# Single-residue swaps in a nanobody against a GntR-type HTH protein

Target, a bacterial HTH GntR-type domain-containing protein: MLNKTLVPQSVAREIQTMIQTGQLKAGEKIPSQREFSQKFGISRASLREALLTLETLGLLKTEAGRGTFVAGSGDRNQANHMAPWRYSDSYSAFDVFQTRILLEGEIARLSAGRLTQLQLENMEAATRVMEQSWDNQDLLANVEADLQFHKTIVSACSNAMLKALYQTVRDQLTETQRQPIPITDPERMTHSIAEHRRIIAALRANDAQAARSEMEAHIRNTARCAGLSP

Starting binder, a 116-residue nanobody (VHH): EVQLVESGGGLVQPGRSLTLSCAASGFSVSSYNVGWYRQAPGKQRELVAAILGRSTAYADSVKGRFTISRDNAKNSIYLQMNSLRPEDTALYYCAAENFSTGETYWGQGTQVTVSS

Structure prediction before any mutation:
């Protein structure tokens, strides 16, 4: 029985594990949210967040009037669609990517020379998790590792006001990292991992301008997978 | 005073198992990315295993043989090492990084020697 204090991410991981182990098979209709919330011993709100996360990642799909089903691998990689974006009422994805380029590029520049050896090694470890999780079809771990990579850079930013500004909009900015758009092209993940390693190399060399340029290029490349040119 | 203290190292035969422990004091490991790193003589320090938020990372050379875990109640980090090989001989370090502030700490290291 799962712990009743589990956060939505822990529930999402348990459901992903059930899919990976065959307890929930591709094409299978999942139990109702009421039944699942009772099984996990958590609120239906927490389960809804977990299911939304898995649907955003393409591991589940909802068919109107029929329920929610475990996605097949082809279902995850729809050619030219973003899933409905959680903040689309406030900002376009284009605006968010433009803002990411501006803020995260400058944050990377200002963080160069301020990362400890451990922080640089943890960024390499996060990049390794991205690589290993992609190979293992563990999309939750892949996204979490990408978020950890960028979080470490932000933590080292020397400009406290810029860091605070980033934190104010962090949820909106990081939602573009949770979308499966970078995953729709298998070559994109390989290129993204290489881009992460170039960012690490620039930061390790204390090359502030290269760190900015590599971060900006990385975000632009991610946006292009979504059909955007910010 | 902030400390990370490793224990459990020693001399073991190939194919055997060993558990490393890392006791943290002065801070809560629950607020940190934590990991095990190793340095063999004449080589650079390298990742062995890390817990980054809720995800784990393993070096390719240890994946499937080593398992990292964290016990927040005991404020401790563990490395279970199975099927040890001579190549695993190294000084093993515990390390922690606060994921909000970037503050970092290293332990002193514990020696693991795998030899027949």
């Amino acid at each position: 029985m799962l712990n009743k204090t589990l956060v939505p991410q822990s529930v999402a991981r348990e459901i992903q594990t059930m899919i990976q182990t065959g307890q929930l098979k591709a094409g299978e209709k999942i139990p109702s949210q009421r039944e699942f919330s009772q099984k996990f011993g958590i609120s239906r709100a927490s389960l809804r967040e977990a299911l939304l996360t898995l649907e955003t990642l393409g591991l589940l799909k909802t068919e109107a009037g029929r329920g929610t089903f475990v996605a097949g691998s082809g279902d995850r990689n729809q050619a030219n669609h973003m899933a409905p974006w959680r903040y689309s009422d406030s900002y376009s994805a284009f605006d968010v990517f433009q803002t990411r380029i501006l803020l995260e590029g400058e944050i990377a520049r200002l963080s160069a020379g301020r990362l400890t050896q451990l922080q640089l090694e943890n960024m390499e470890a996060a990049t390794r998790v991205m690589e290993q999780s992609w190979d293992n079809q563990d999309l939750l771990a892949n996204v979490e590792a990408d978020l950890q990579f960028h979080k470490t850079i932000v933590s080292a930013c020397s400009n406290a006001m810029l860091k605070a500004l980033y934190q104010t909009v962090r949820d909106q900015l990081t939602e573009t990292q949770r979308q499966p758009i970078p995953i729709t092209d298998p070559e994109r993940m390989t290129h993204s991992i290489a881009e992460h390693r170039r960012i690490i190399a620039a930061l390790r060399a204390n090359d502030a301008q290269a760190a900015r340029s590599e971060m900006e290029a990385h975000i632009r490349n991610t946006a292009r997978c979504a059909g955007l040119s910010p | 005073e902030v400390q990370l203290v490793e224990s459990g190292g020693g001399l073991v035969q190939p194919g055997r198992s060993l558990t490393l422990s890392c006791a943290a004091s002065g801070f809560s490991v629950s607020s940190y990315n934590v990991g095990w790193y190793r340095q063999a003589p004449g080589k650079q320090r390298e990742l062995v295993a890390a817990i980054l938020g809720r995800s784990t990372a393993y070096a390719d050379s240890v994946k499937g043989r080593f398992t990292i875990s964290r016990d927040n109640a005991k404020n401790s980090i563990y490395l279970q090492m199975n099927s040890l090989r001579p190549e695993d001989t190294a000084l093993y370090y515990c390390a922690a990084e606060n994921f909000s502030t970037g503050e970092t700490y290293w332990g002193q290291g514990t020696q693991v020697t795998v030899s027949s």

The site was a mostly helical surface of the target. In the starting complex, target Leu118 lay among binder Tyr37, Ala95, Glu97, Thr104 and Trp106, while target Ala125 was covered by binder Leu47, Leu52 and Ala57. Polar target residues, including Gln119, Asn122, Gln132 and Gln148, supplied hydrogen bonds. Residues were numbered sequentially along each chain, without an antibody numbering scheme.

All structures were generated by modelling, and all effects on binding were predicted from them rather than measured. Each step made one swap in the template, meaning the best design up to that point, and was compared with it.

## Step 1: Leu52→Met

Binder Leu52, in CDR2, rested against target Asn122, Ala125 and Ala126. According to the prediction, swapping it for methionine made the binder far worse at holding the target, and the template kept leucine.

The variant could not be placed reliably, so its contacts were unknown. Methionine is also hydrophobic, but longer and more flexible, which suggested that this alanine-lined patch depended on leucine's compact, branched shape.

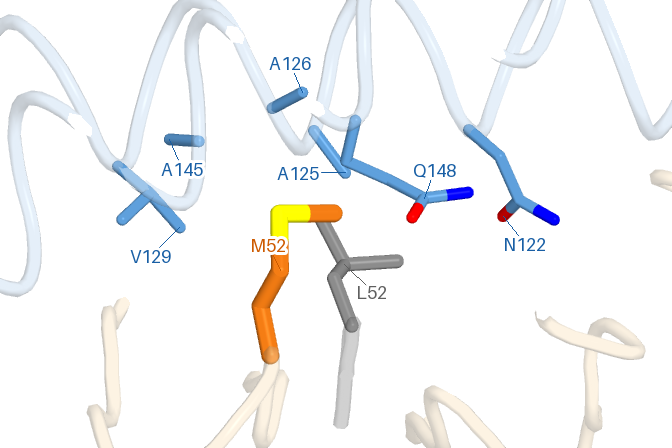
Leu52→Met near target Asn122, Ala125 and Ala126, with the old side chain in gray, the new one in orange and target residues in blue. Only one of the repeated predictions is pictured each time, with dashes for its possible hydrogen bonds; the text goes by what most predictions agree on, which may be fewer bonds.

## Step 2: Ala50→Leu

Binder Ala50, also in CDR2, only grazed target Ala125. With leucine in its place, predicted binding held steady, and the swap was not carried forward.

Leu50 reached target Asn122, but hydrogen bonds from binder Ser55 to target Glu144 and from the binder Tyr58 backbone to target Gln132 disappeared. Binder Arg54 also came near the similarly charged target Arg13. These changes may have offset the added packing.

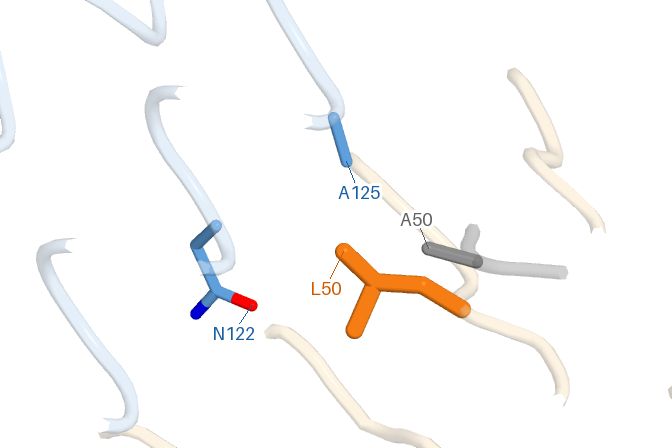
Ala50→Leu beside target Asn122 and Ala125.

## Step 3: Thr104→Val

In CDR3, binder Thr104 lay against target Thr116 and Leu118. Following the swap to valine, the modelled complex was far less stable, and the template stayed as it was.

No dependable arrangement of the two chains emerged. Valine is close to threonine in shape but has a methyl in place of the hydroxyl, so lost polarity was a likelier cause than size.

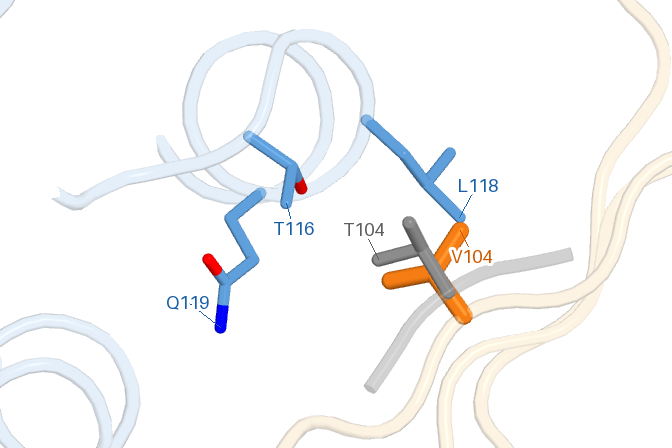
Thr104→Val with target Thr116, Leu118 and Gln119.

## Step 4: Gly102→Ser

Binder Gly102, in CDR3, hydrogen-bonded to target Gln119 through its backbone. Introducing serine was predicted to lower binding, so glycine was retained.

The variant's position on the target was uncertain. Glycine permits backbone angles that other residues disfavor, and even a small side chain may have disturbed the loop shape that presented this bond.

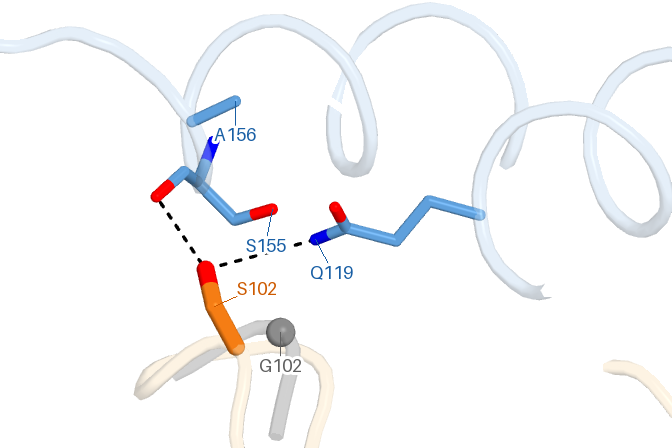
Gly102→Ser near target Gln119, Ser155 and Ala156.

## Step 5: Gly102→Ile

The same glycine, with its backbone bond to target Gln119, was next replaced by isoleucine. The computed outcome was a large loss of binding, and the swap was dropped.

Again, the model gave no trustworthy contacts. The bulky, β-branched isoleucine cost more than serine, consistent with a position that had little room or needed glycine's backbone freedom.

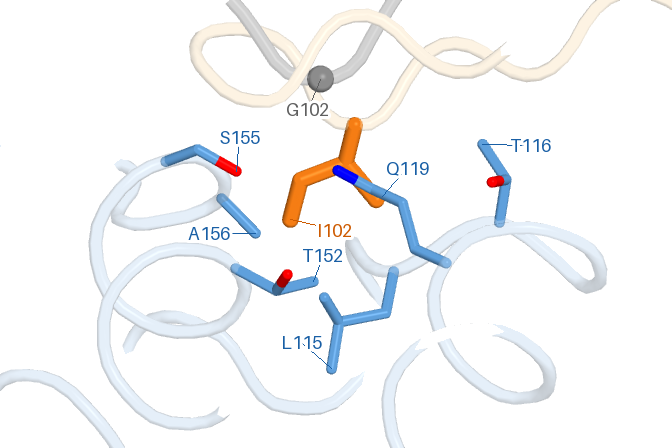
Gly102→Ile, laid onto the template's pose, near target Thr116, Gln119, Ser155 and Ala156.

## Step 6: Leu52→Arg

Arginine replaced binder Leu52 over target Asn122, Ala125 and Ala126. The predicted effect was to weaken binding greatly, and leucine stayed.

The complex was too uncertain to read in detail. A long, charged side chain would probably be poorly accommodated on this uncharged patch. Together with the methionine result, this suggested that the position required a close hydrophobic fit.

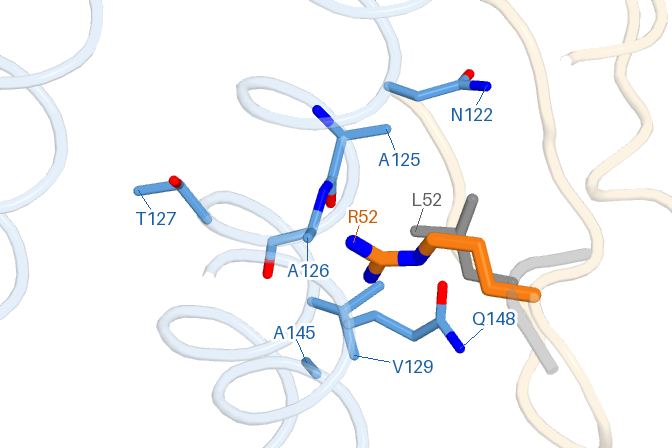
Arginine from Leu52→Arg, superposed on the template's pose, with target Asn122, Ala125, Ala126 and Val129.

## Step 7: Thr104→Glu

Binder Thr104, in contact with target Thr116 and Leu118, was changed to glutamate. According to the prediction, this made the binder far better at holding the target, and the variant became the template.

Glu104 kept both packing contacts and added a hydrogen bond to target Thr116. Its methylene groups could plausibly cover Leu118 while its carboxylate reached the threonine, a polar contact unavailable to valine. Elsewhere, binder Ser55 exchanged its hydrogen bond to target Glu144 for packing against Val129. Binder Tyr58 lost its backbone bond to target Gln132, and binder Glu97 no longer packed against target Gln119.

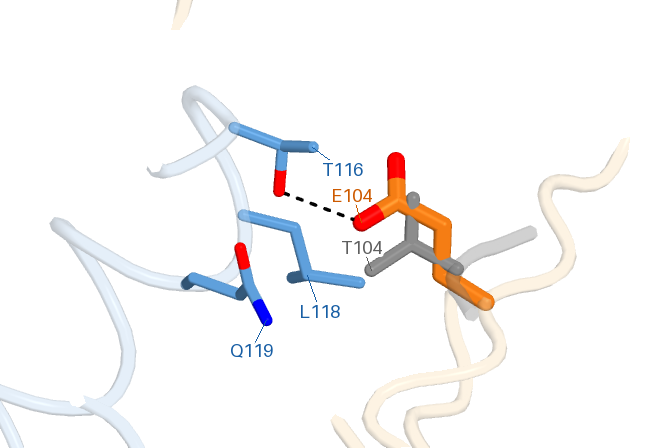
Thr104→Glu alongside target Thr116, Leu118 and Gln119.

## Step 8: Glu104→Ser

Binder Glu104, which touched target Leu118 and hydrogen-bonded to Thr116, was shortened to serine. Following this swap, the complex was predicted to be less stable, so the template kept glutamate.

Ser104 still met target Leu118 but lost both the bond and the packing with Thr116. Polarity alone was apparently insufficient to match glutamate, since the side chain also had to reach its partner.

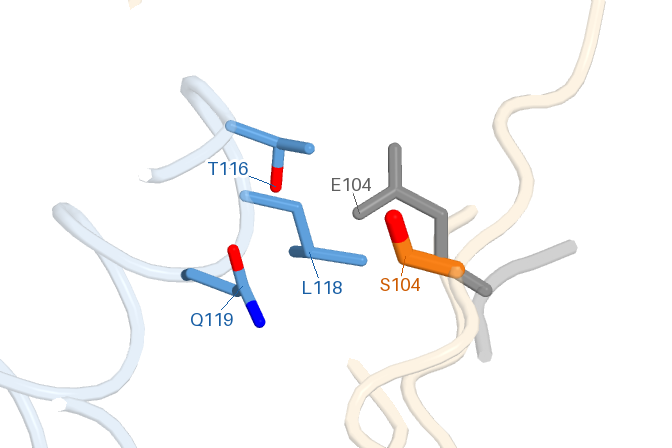
Glu104→Ser with target Thr116, Leu118 and Gln119.

## Step 9: Phe99→Val

Binder Phe99, in CDR3, made only glancing contact with target Gln148 and Lys151. With valine there, predicted binding improved, and the swap joined Glu104 in the template.

Val99 settled against target Lys151 and Thr152, and neighboring binder Ser100 gained a hydrogen bond to Lys151, although binder Tyr37 lost contact with target Glu121. The smaller side chain probably let the loop sit more snugly against the helix.

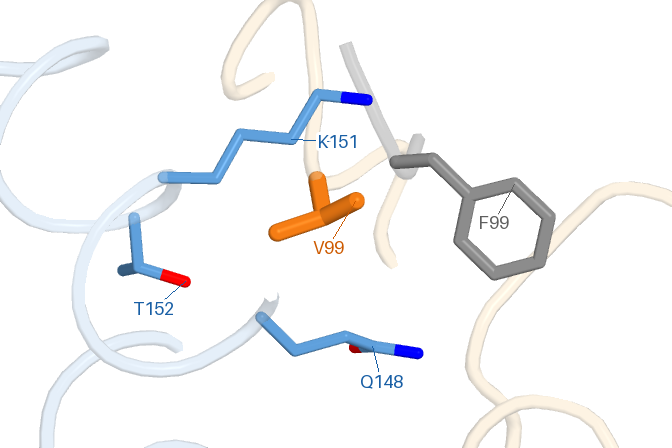
Phe99→Val near target Gln148, Lys151 and Thr152.

## Step 10: Ala96→Phe

Binder Ala96, in CDR3, scarcely reached target Leu118. Introducing phenylalanine left predicted binding essentially intact, and the template retained alanine.

Phe96 had the same marginal contact with Leu118. The position probably faced away from the interface, where extra hydrophobic bulk had nothing on the target to cover.

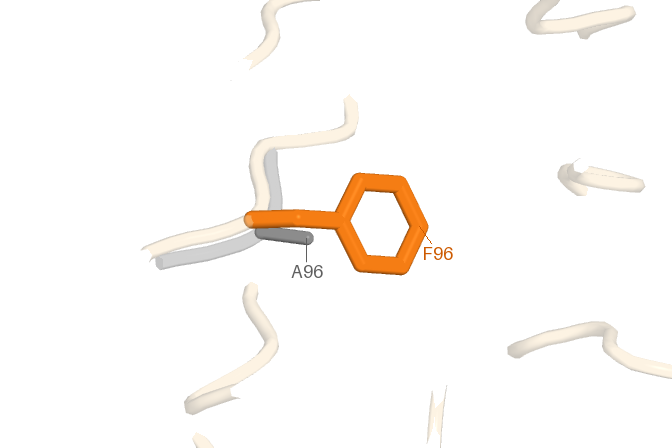
Ala96→Phe, with no target residue close enough to be drawn.

## Step 11: Asn33→Gln

Binder Asn33, in CDR1, formed a hydrogen bond with target Gln148. The computed outcome of lengthening it to glutamine was a loss of binding, and asparagine was kept.

Gln33 lay against target Asn122 but no longer bonded to Gln148. Both side chains end in an amide, so the extra methylene likely carried that group out of register with its partner.

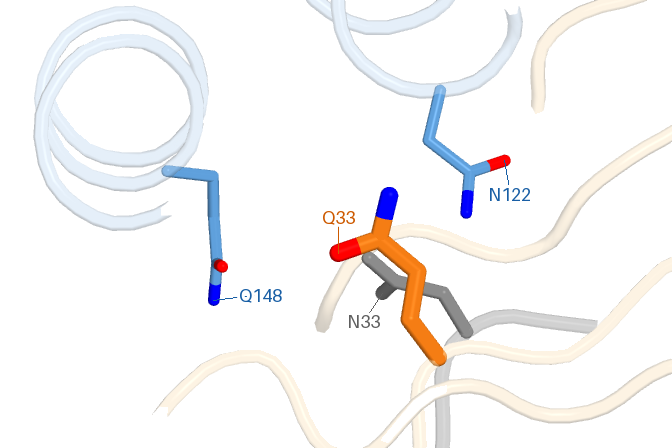
Asn33→Gln beside target Asn122 and Gln148.

## Step 12: Glu97→Leu

In the current template, binder Glu97 of CDR3 hydrogen-bonded to target Asn122. The predicted effect of replacing it with leucine was to strengthen binding, and Leu97 was carried forward with Val99 and Glu104.

Leu97 fitted against target Leu118, Gln119 and Asn122. Binder Asn33 now supplied a hydrogen bond to Asn122, binder Tyr37 regained target Glu121, and the binder Val99 backbone bonded to target Ser155. The bond from binder Ser100 to target Lys151 was lost. A nonpolar side chain probably suited the surroundings of Leu118 better than a carboxylate, especially as Asn122 found another partner.

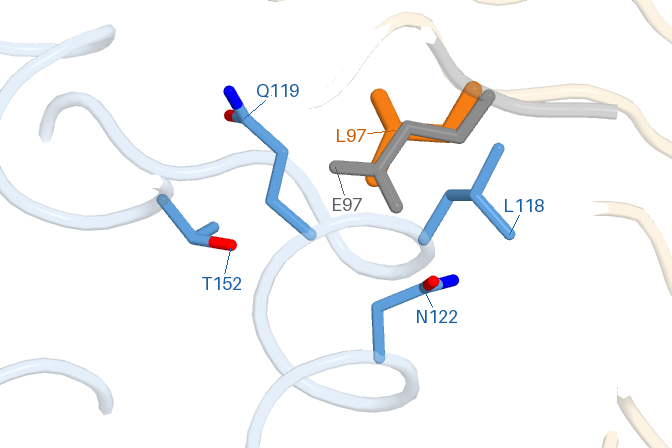
Glu97→Leu among target Leu118, Gln119, Asn122 and Thr152.

## Step 13: Leu97→Phe

Binder Leu97, seated on target Leu118, Gln119 and Asn122, was enlarged to phenylalanine. According to the prediction, this made the binder worse at holding the target, and leucine remained.

Phe97 kept those contacts and also reached target Thr152, but the backbone bond from binder Val99 to target Ser155 disappeared. The rigid ring may have nudged the loop outward, costing more than its extra contact provided.

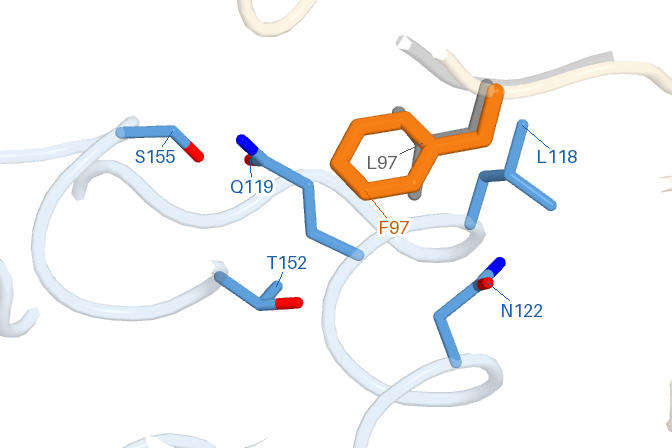
Leu97→Phe with target Leu118, Gln119, Asn122, Thr152 and Ser155.

## Step 14: Ser100→Arg

Binder Ser100, in CDR3, by now only brushed target Lys151 and Ser155. With arginine in its place, modelled binding held steady, and the template was unchanged.

Arg100 engaged those residues no more closely. Its charged end probably stayed in solvent, which would explain why the nearby lysine imposed no evident penalty.

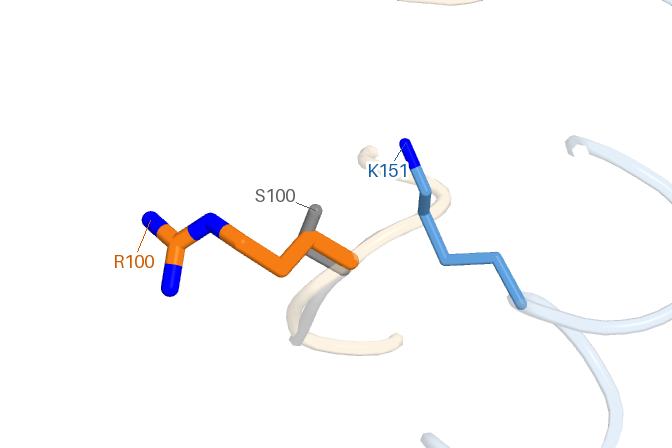
Ser100→Arg near target Lys151.

## Glu97→Leu, Phe99→Val and Thr104→Glu combined

Best design of the series: EVQLVESGGGLVQPGRSLTLSCAASGFSVSSYNVGWYRQAPGKQRELVAAILGRSTAYADSVKGRFTISRDNAKNSIYLQMNSLRPEDTALYYCAALNVSTGEEYWGQGTQVTVSS

This design carried three CDR3 swaps and was predicted to bind far better than the starting nanobody, with a confidently modelled interface. Outside CDR3, binder Asp60 formed a salt bridge with target Arg128, and the backbones of binder Thr56 and Tyr58 bonded to target Gln132 and Arg128, respectively. Binder Arg54 lay against target Arg13, a like-charge pairing whose effect was not tested separately.

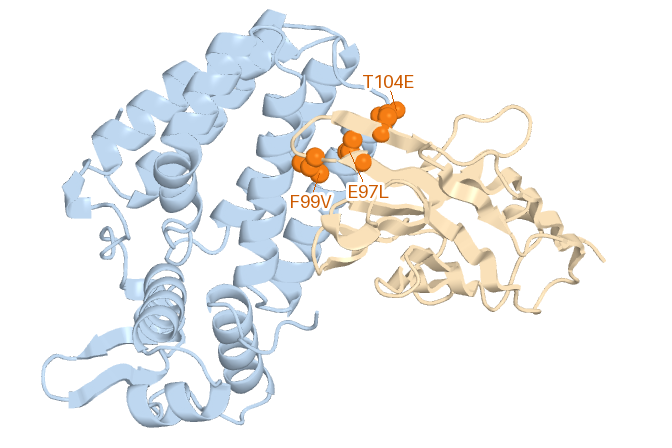
The whole final complex, with the target in pale blue, the binder in pale orange and the side chains of Leu97, Val99 and Glu104 as orange spheres.

## What the target favored

The predictions favored close hydrophobic cover of two target patches. Leu118 was enclosed by binder Tyr37, Ala95, Leu97, Glu104 and Trp106, while Ala125 and Ala126 were met by binder Leu52, assisted at Ala125 by Ala57. Among the residues tried, moderately sized, branched aliphatic side chains did best: leucine at binder positions 52 and 97, and valine at 99.

Around these patches, the predictions favored polar groups of suitable length, namely glutamate at binder position 104 to reach target Thr116, and asparagine at 33 to bridge target Asn122 and Gln148. Glycine was preferred at binder position 102.

The binder changes they disfavored were methionine or arginine at 52, serine or isoleucine at 102, valine or serine at 104, glutamine at 33, glutamate at 97, and phenylalanine at 97 or 99. Added bulk at 50, 96 or 100 brought no predicted benefit.